User: A proline sits in a loop just beyond a strand bearing a phenylalanine, on the immunity protein Imm1 from Saccharopolyspora. How does this nanobody meet that site?

Target: MTLTHEEPGIYGREVLDLTLIDIDDAIDQIRMTDQRRRNPNAGIAWFVQFGAEASEGLVLGIRGEVGALQWFTPTELLKPANGRNQDDVDYFTGPTGDHCPMSSELPSAEVLGVLREFASTRSKPTGLEWVPEA

Starting nanobody: QVQLVESGGGLVQAGGSLRLSCAASGYIDSIFSMGWFRQAPGKEREGVAAMTISTEETLYADSVKGRFTISRDKGKNTVYLQMDSLKPEDTATYYCAALTPLDGGFATMHWGQGTQVTVSS

Co-folded model of the target and the binder:
């Protein structure tokens, strides 16, 4: 089932630029937005990067006790090797949602841990195994 | 959605040149990067060249540096791959790809149908 969700940033993507926001404030924003989401069966996705012109970044989504991850560069789109979702799940960053990749969901604590690693190292997180998306 | 239309593949002798083009259409404002991948029979698909659309920063595989050049048409979301000094090892199906991490929900890689490049010795 796919539902439209209009918070936050319903007319554009949700971007967290870690040169502009402290990691603890970013996580608070992610958690607050998750608590306020209108569709309990869908998540909210965020694009996390360093600077507006970043060439790589982390996409993460949170929906309660699970969340999803991608890593992207101009030539890579990667997902966790050991994610657990078997069903289509929508994550929203604007007026439309898209299905998260199969096997891309992990416990939300692990998703946020990956975000903290990215914030600290400014590099592709190493606390999980990545595999290419098809 | 984004649609990619490739052209320019063919048969060429070693040392020759080809120019591939890839036109993007549809929901193109969300494209982060466009690039080229290739896959030879029995091998994994590999990245060849890519361009970040907003900055026009380019990346190349080591095997093609100095021989291949990615460029774009300033008036369109069309990218080109100029392939010079072609070698038999460059024989592969070449795929255009576009990455759209801004297009609602999760990022998506969009692929063209592929175009065959064959370099004869």
């Amino acid at each position: 089932m796919t539902l439209t969700h209009e918070e936050p940033g319903i007319y554009g993507r949700e971007v967290l630029d870690l040169t502009l926001i402290d990691i603890d404030d970013a996580i608070d924003q992610i958690r607050m937005t998750d608590q306020r989401r209108r569709n309990p069966n869908a998540g909210i996705a965020w694009f996390v990067q360093f600077g507006a012109e970043a060439s790589e970044g982390l996409v993460l989504g949170i929906r309660g006790e699970v969340g999803a991850l991608q890593w992207f560069t101009p030539t890579e789109l990667l997902k966790p090797a050991n994610g657990r979702n078997q069903d289509d799940v929508d994550y929203f960053t604007g007026p439309t949602g898209d299905h998260c990749p199969m096997s891309s969901e992990l416990p939300s604590a692990e998703v946020l841990g990956v975000l903290r690693e990215f914030a600290s190292t400014r590099s592709k997180p190493t606390g999980l195994e990545w595999v290419p998306e098809a | 959605q984004v649609q990619l239309v490739e052209s320019g593949g063919g048969l060429v002798q070693a040392g020759g040149s080809l120019r591939l083009s890839c036109a993007a259409s549809g929901y193109i404002d969300s494209i982060f990067s466009m690039g080229w991948f290739r896959q030879a029979p029995g091998k994994e698909r590999e990245g060849v060249a890519a361009m970040t659309i907003s900055t026009e920063e380019t990346l190349y595989a080591d095997s093609v540096k100095g021989r291949f050049t990615i460029s774009r048409d300033k008036g369109k979301n069309t990218v080109y791959l100029q392939m010079d000094s072609l070698k038999p090892e460059d024989t592969a199906t070449y795929y255009c790809a576009a990455l759209t991490p801004l297009d609602g929900g999760f990022a998506t890689m969009h692929w063209g149908q592929g175009t065959q490049v064959t370099v004869s010795s």

Advisor: With each chain numbered sequentially, the binder's Phe32, Ser33 and Ala50 gather around that proline, target Pro74. CDR3 lies across the target's strands, reaching Phe47, Gln70 and Phe72. All structures and effects on binding here come from prediction, not laboratory measurement.

User: Could F106H, in CDR3, weaken the interaction?

Advisor: Yes, it is predicted to, so Phe106 stays. That ring rests against target Val59, Ala68, Gln70, Tyr91, Cys100 and Pro101. Histidine yields no reliable pose, perhaps because it is too polar for this largely hydrophobic pocket.

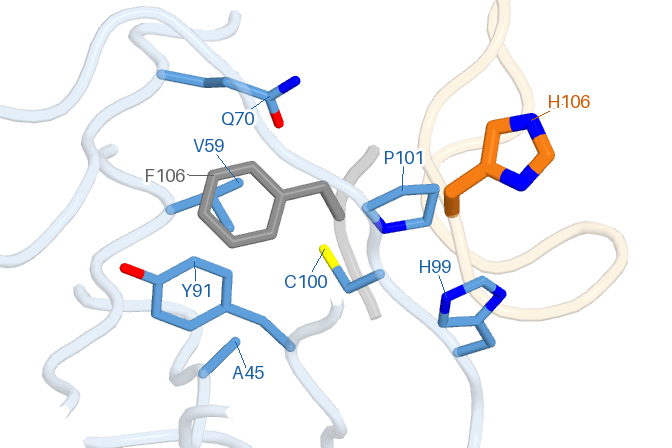
F106H near target Val59, Gln70 and Tyr91, with the old side chain gray, the new one orange and target residues blue. These views use one predicted model apiece and draw its polar contacts as dashes; the text goes by what most predictions agree on, which may be fewer bonds.

User: Would the binder do better or worse after P101I/T108S, both in CDR3?

Advisor: Better, by prediction, and both carry forward. Ile101 meets target Phe47 and Phe72 as proline did, and Ser108, like threonine, only grazes target Leu77 and Asp98. The backbone of binder Gly104 gains a hydrogen bond to target Thr93. Removing proline may let the loop settle, but neither substitution is tested alone.

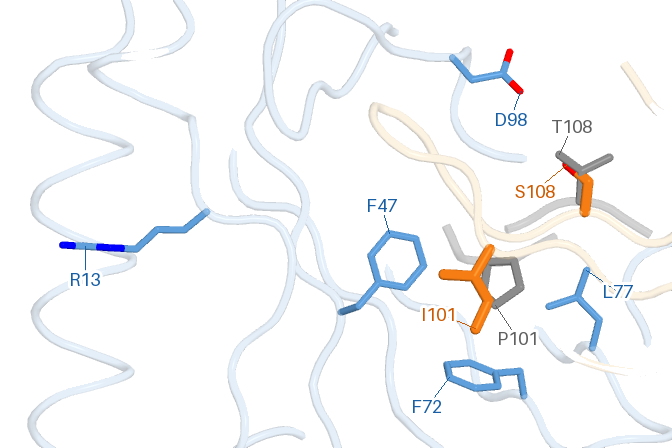
P101I/T108S beside target Phe47, Phe72, Leu77 and Asp98.

User: Does T52I, in CDR2, bind more tightly than the best design so far?

Advisor: Yes, it is expected to, and it is kept. Threonine only brushes target Ser55 and Pro74, whereas isoleucine presses against both, and binder Met109 gains contact with target Glu76. Better nonpolar cover for the proline seems to outweigh the loss of binder Gly104's hydrogen bonds to target Thr93 and Asp98.

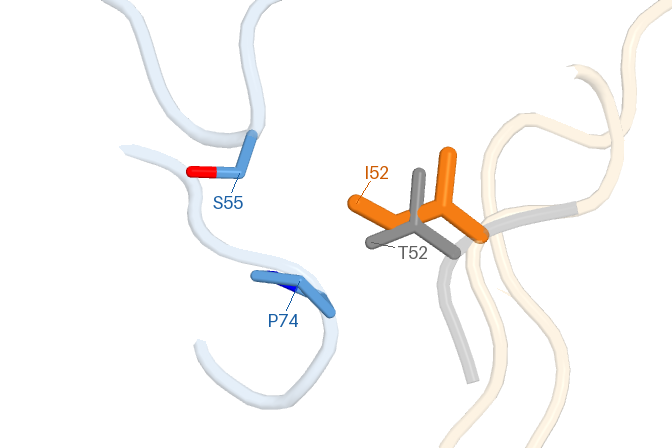
T52I beside target Ser55 and Pro74.

User: Could D103G/F106M weaken binding?

Advisor: Unlikely; the predictions have it strengthening, and both are adopted. Met106 fills much the same pocket as phenylalanine, exchanging target Cys100 for Met102. Asp103 has no stable partner, while Gly103 lightly touches target Asp98. A flexible hydrophobic side chain could help, as could removing an acid near another acid, but the credit cannot be divided.

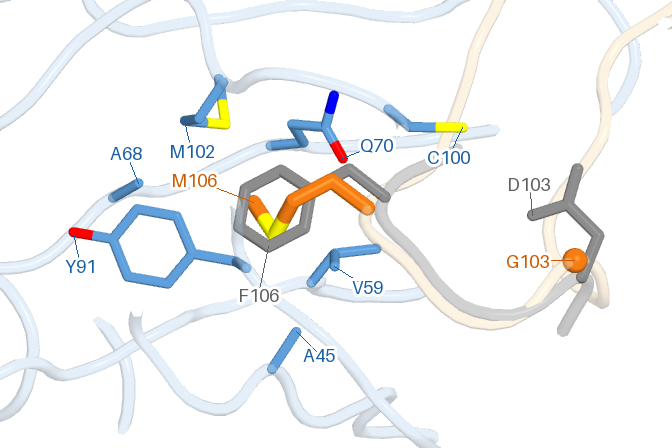
D103G/F106M with target Val59, Ala68, Tyr91 and Met102.

User: Better or worse after Y27F/M106K?

Advisor: Worse, as modelled, so both are dropped. Position 27, in CDR1, stays off the target either way. Lys106 abandons the pocket to form salt bridges with target Asp88 and Glu133. Those, and a new backbone bond from binder Gly105 to target His99, apparently cannot replace the buried methionine.

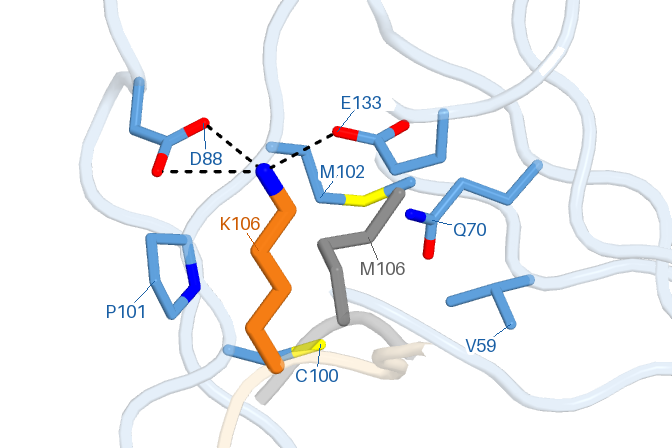
M106K with target Val59, Asp88 and Glu133.

User: Does G103Q/A107V bind more tightly?

Advisor: No; computed binding is far weaker. Gln103 skims target Asp98 as glycine does. Ala107 touches target Leu77 and hydrogen-bonds through its backbone to target Gln70. Val107 adds target Phe47 and Phe72 but loses that bond, and binder Met106 slips off target Ala68 and Tyr91. The added bulk may displace the loop, though this pair cannot settle the cause.

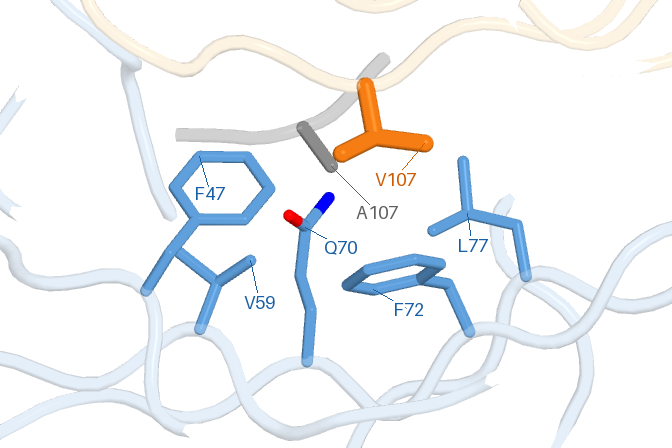
A107V among target Phe47, Gln70, Phe72 and Leu77.

User: Could A50Q/I52N, in CDR2, weaken the interaction?

Advisor: Yes, the predicted loss is large. Gln50 lies closer to target Pro74 and Thr75 than alanine does, but Asn52 gives up isoleucine's hold on target Ser55 and Pro74. Polar amides are probably poor cover for a proline ring.

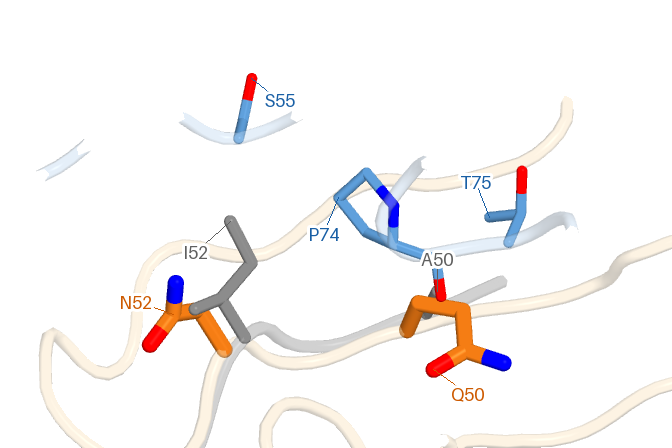
A50Q/I52N around target Ser55, Pro74 and Thr75.

User: Would L59D/G105E make it better or worse?

Advisor: Worse, the predictions suggest. Leu59, in CDR2, leans on target Pro74; aspartate does not, and binder Phe32 also leaves the proline. The backbone at binder position 105 switches its hydrogen bond from target Thr93 to Asp98. Lost hydrophobic cover and an acid placed near Asp98 are both plausible costs.

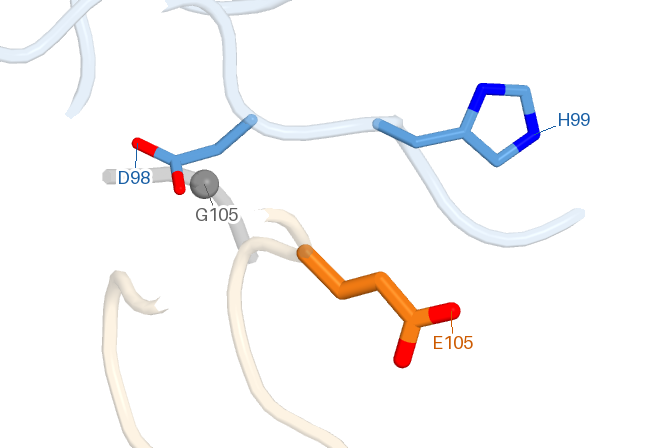
G105E near target Asp98 and His99, with the old binder laid onto the new pose.

User: Does Y27D/A50T/S54A bind more tightly than the best design so far?

Advisor: Yes, by prediction, and all three are kept. Thr50 sits snugly against target Pro74 and Thr75, which alanine hardly reaches, although binder Ile52 loses target Ser55. Binder positions 27 and 54 have no lasting contact before or after. Threonine filling a small gap is the visible explanation, but it is not isolated.

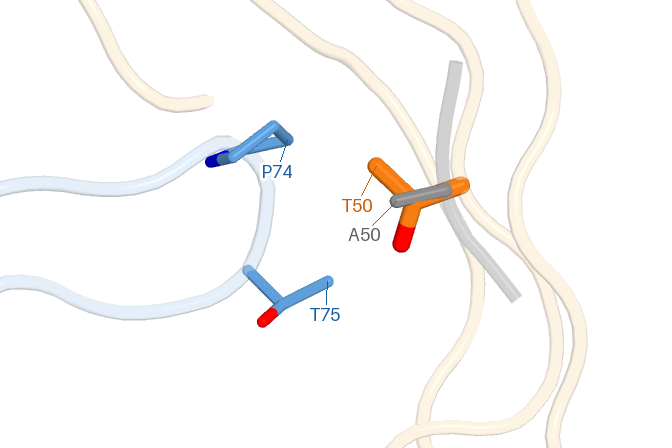
A50T beside target Pro74 and Thr75.

User: Could G104S/G105S, in CDR3, weaken binding?

Advisor: Yes, it is expected to weaken greatly. These glycines bond backbone to backbone with target Thr93 and Asp98, respectively, and the serines lose both bonds. Binder Leu102 also leaves target Val15 and Phe47. The turn probably needs a shape or a close approach that glycine allows.

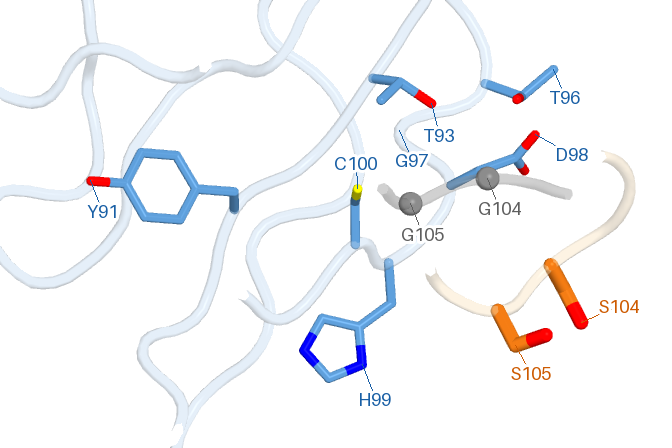
G104S/G105S beside target Thr93 and Asp98.

User: Better or worse after S33R, in CDR1?

Advisor: Much worse, as computed. Ser33 nestles against target Pro74 and hydrogen-bonds to its backbone. With arginine there is no dependable pose, suggesting that a long, charged side chain does not fit there.

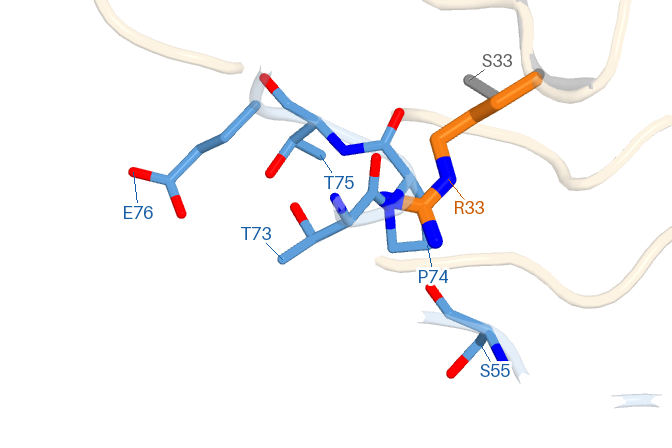
S33R near target Pro74 and Thr75, with the variant laid onto the earlier design's pose.

User: Does I101V/L102F bind more tightly?

Advisor: No; predicted binding is weaker. Val101 keeps isoleucine's contact with target Phe47 and adds Phe72, while Phe102 meets target Val15 and Phe47 just as leucine does. The contacts do not explain the decline.

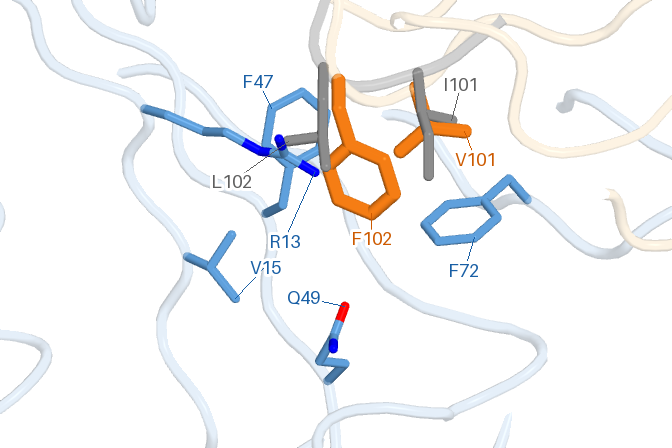
I101V/L102F with target Val15, Phe47 and Phe72.

User: Could I101L/G103P weaken the interaction?

Advisor: Yes, severely in the predictions. Leu101 keeps target Phe47 and adds Phe72, but Pro103 loses glycine's backbone bond with target Asp98, and binder Gly104 loses its bond with target Thr93. Proline is rigid and has no backbone hydrogen to donate, making it the likelier cause.

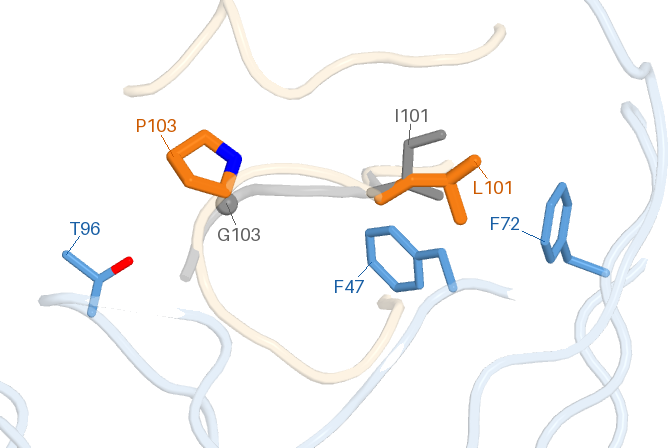
I101L/G103P with target Phe47, Phe72 and Thr96.

User: Would S33A/A107Y be better or worse?

Advisor: Far worse, by prediction, with no trustworthy pose. Alanine lacks the hydroxyl that lets Ser33 bond to target Pro74. Tyrosine puts a large ring where Ala107 tucks against target Phe47 and Leu77. Either could be responsible.

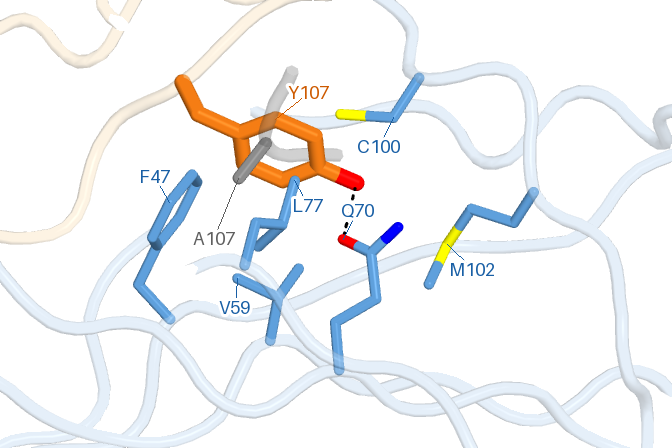
A107Y near target Phe47, Gln70 and Leu77.

User: Does T55A/I101L/S108Q bind more tightly than the best design so far?

Advisor: No, modelled binding is essentially unchanged, and none is kept. Ala55, in CDR2, loses only a glancing touch on target Glu53. Leu101 again reaches target Phe47 and Phe72, and Gln108 rests on target Cys100, which serine just grazes. Leucine thus seems tolerated, pointing further toward Pro103 as the previous difficulty with I101L/G103P.

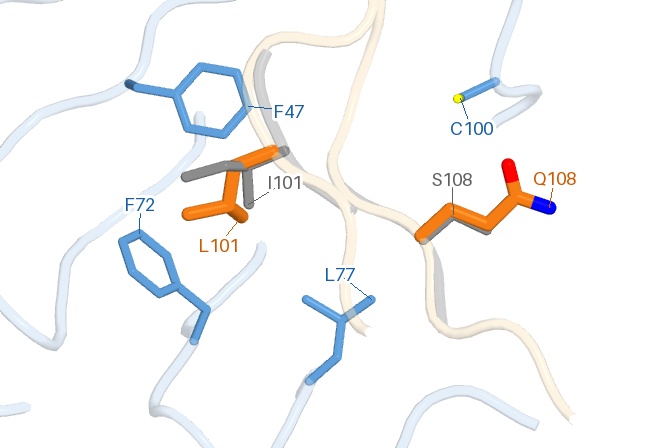
I101L/S108Q with target Phe47, Phe72 and Cys100.

User: Could L59H/A107H weaken binding?

Advisor: Yes, a steep drop is predicted, and no convincing pose emerges. One histidine replaces a hydrophobic contact with target Pro74; the other may crowd the space beside target Phe47 and Leu77. Their effects cannot be separated.

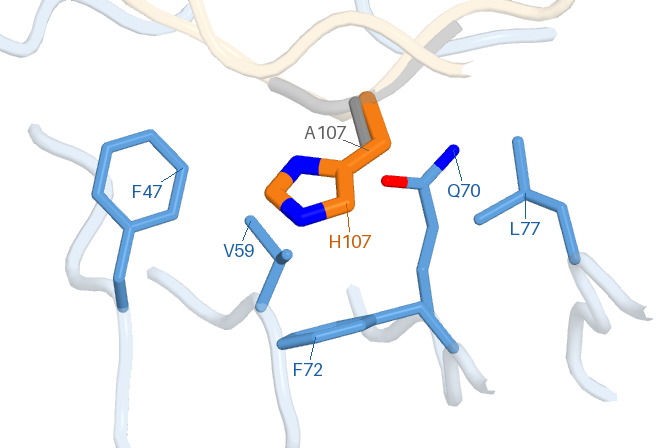
A107H near target Phe47, Gln70 and Leu77.

User: Better or worse after A107V alone?

Advisor: Much worse, as computed. Valine retains alanine's contacts, including the backbone bond to target Gln70, and adds target Phe72. However, binder Leu102 comes away from target Val15 and Phe47. Even slight extra bulk seems to pry up the neighboring loop, which fits the rounds with tyrosine and histidine too.

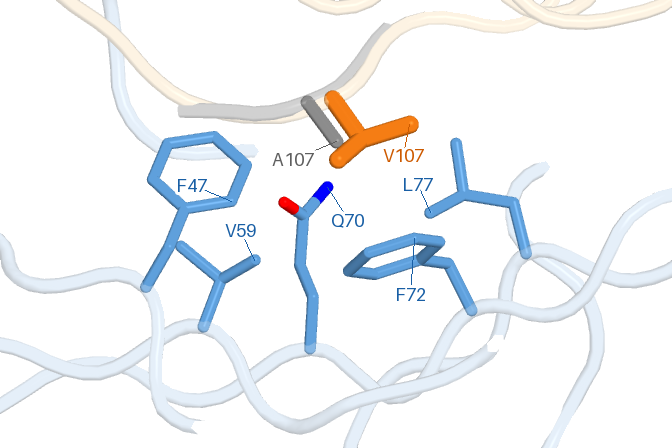
A107V among target Phe47, Gln70, Phe72 and Leu77.

User: Which design is best overall?

Advisor: The one carrying Y27D/A50T/T52I/S54A/P101I/D103G/F106M/T108S. Its interface is modelled with confidence, and it is predicted to bind far better than the starting nanobody.

Final design: QVQLVESGGGLVQAGGSLRLSCAASGDIDSIFSMGWFRQAPGKEREGVATMIIATEETLYADSVKGRFTISRDKGKNTVYLQMDSLKPEDTATYYCAALTILGGGMASMHWGQGTQVTVSS

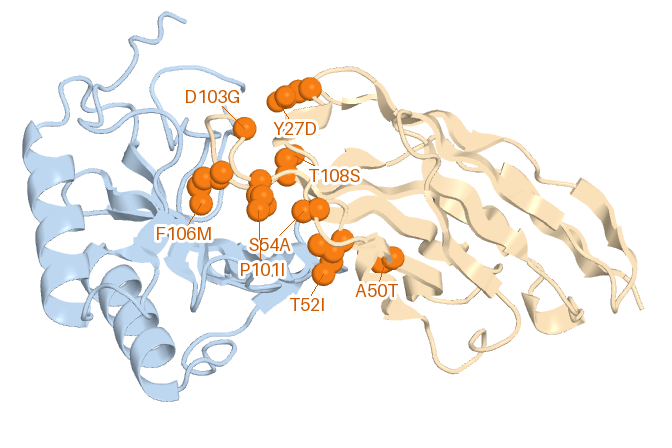
The final complex, with the target pale blue, the binder pale orange and side chains that differ from the start as orange spheres.

User: What does this target want from a binder?

Advisor: The predictions favor close, mostly nonpolar cover for target Pro74 from binder Phe32, Thr50, Ile52 and Leu59, with a small Ser33 bonding to the proline's backbone. In CDR3, they favor aliphatic side chains at 101 and 102 against target Phe47, and glycines at 103 to 105 for backbone bonds with target Thr93 and Asp98. Binder position 106 suits a hydrophobic residue such as methionine in the pocket by target Val59, Ala68 and Tyr91, while 107 should stay as small as alanine.

They disfavor bulk at binder positions 33 and 107, polar or charged residues at 52, 59 and 106, and substitutions in the glycine turn, although several of these lessons rest on combined changes. An extra contact is a poor trade when it unseats the rest of CDR3.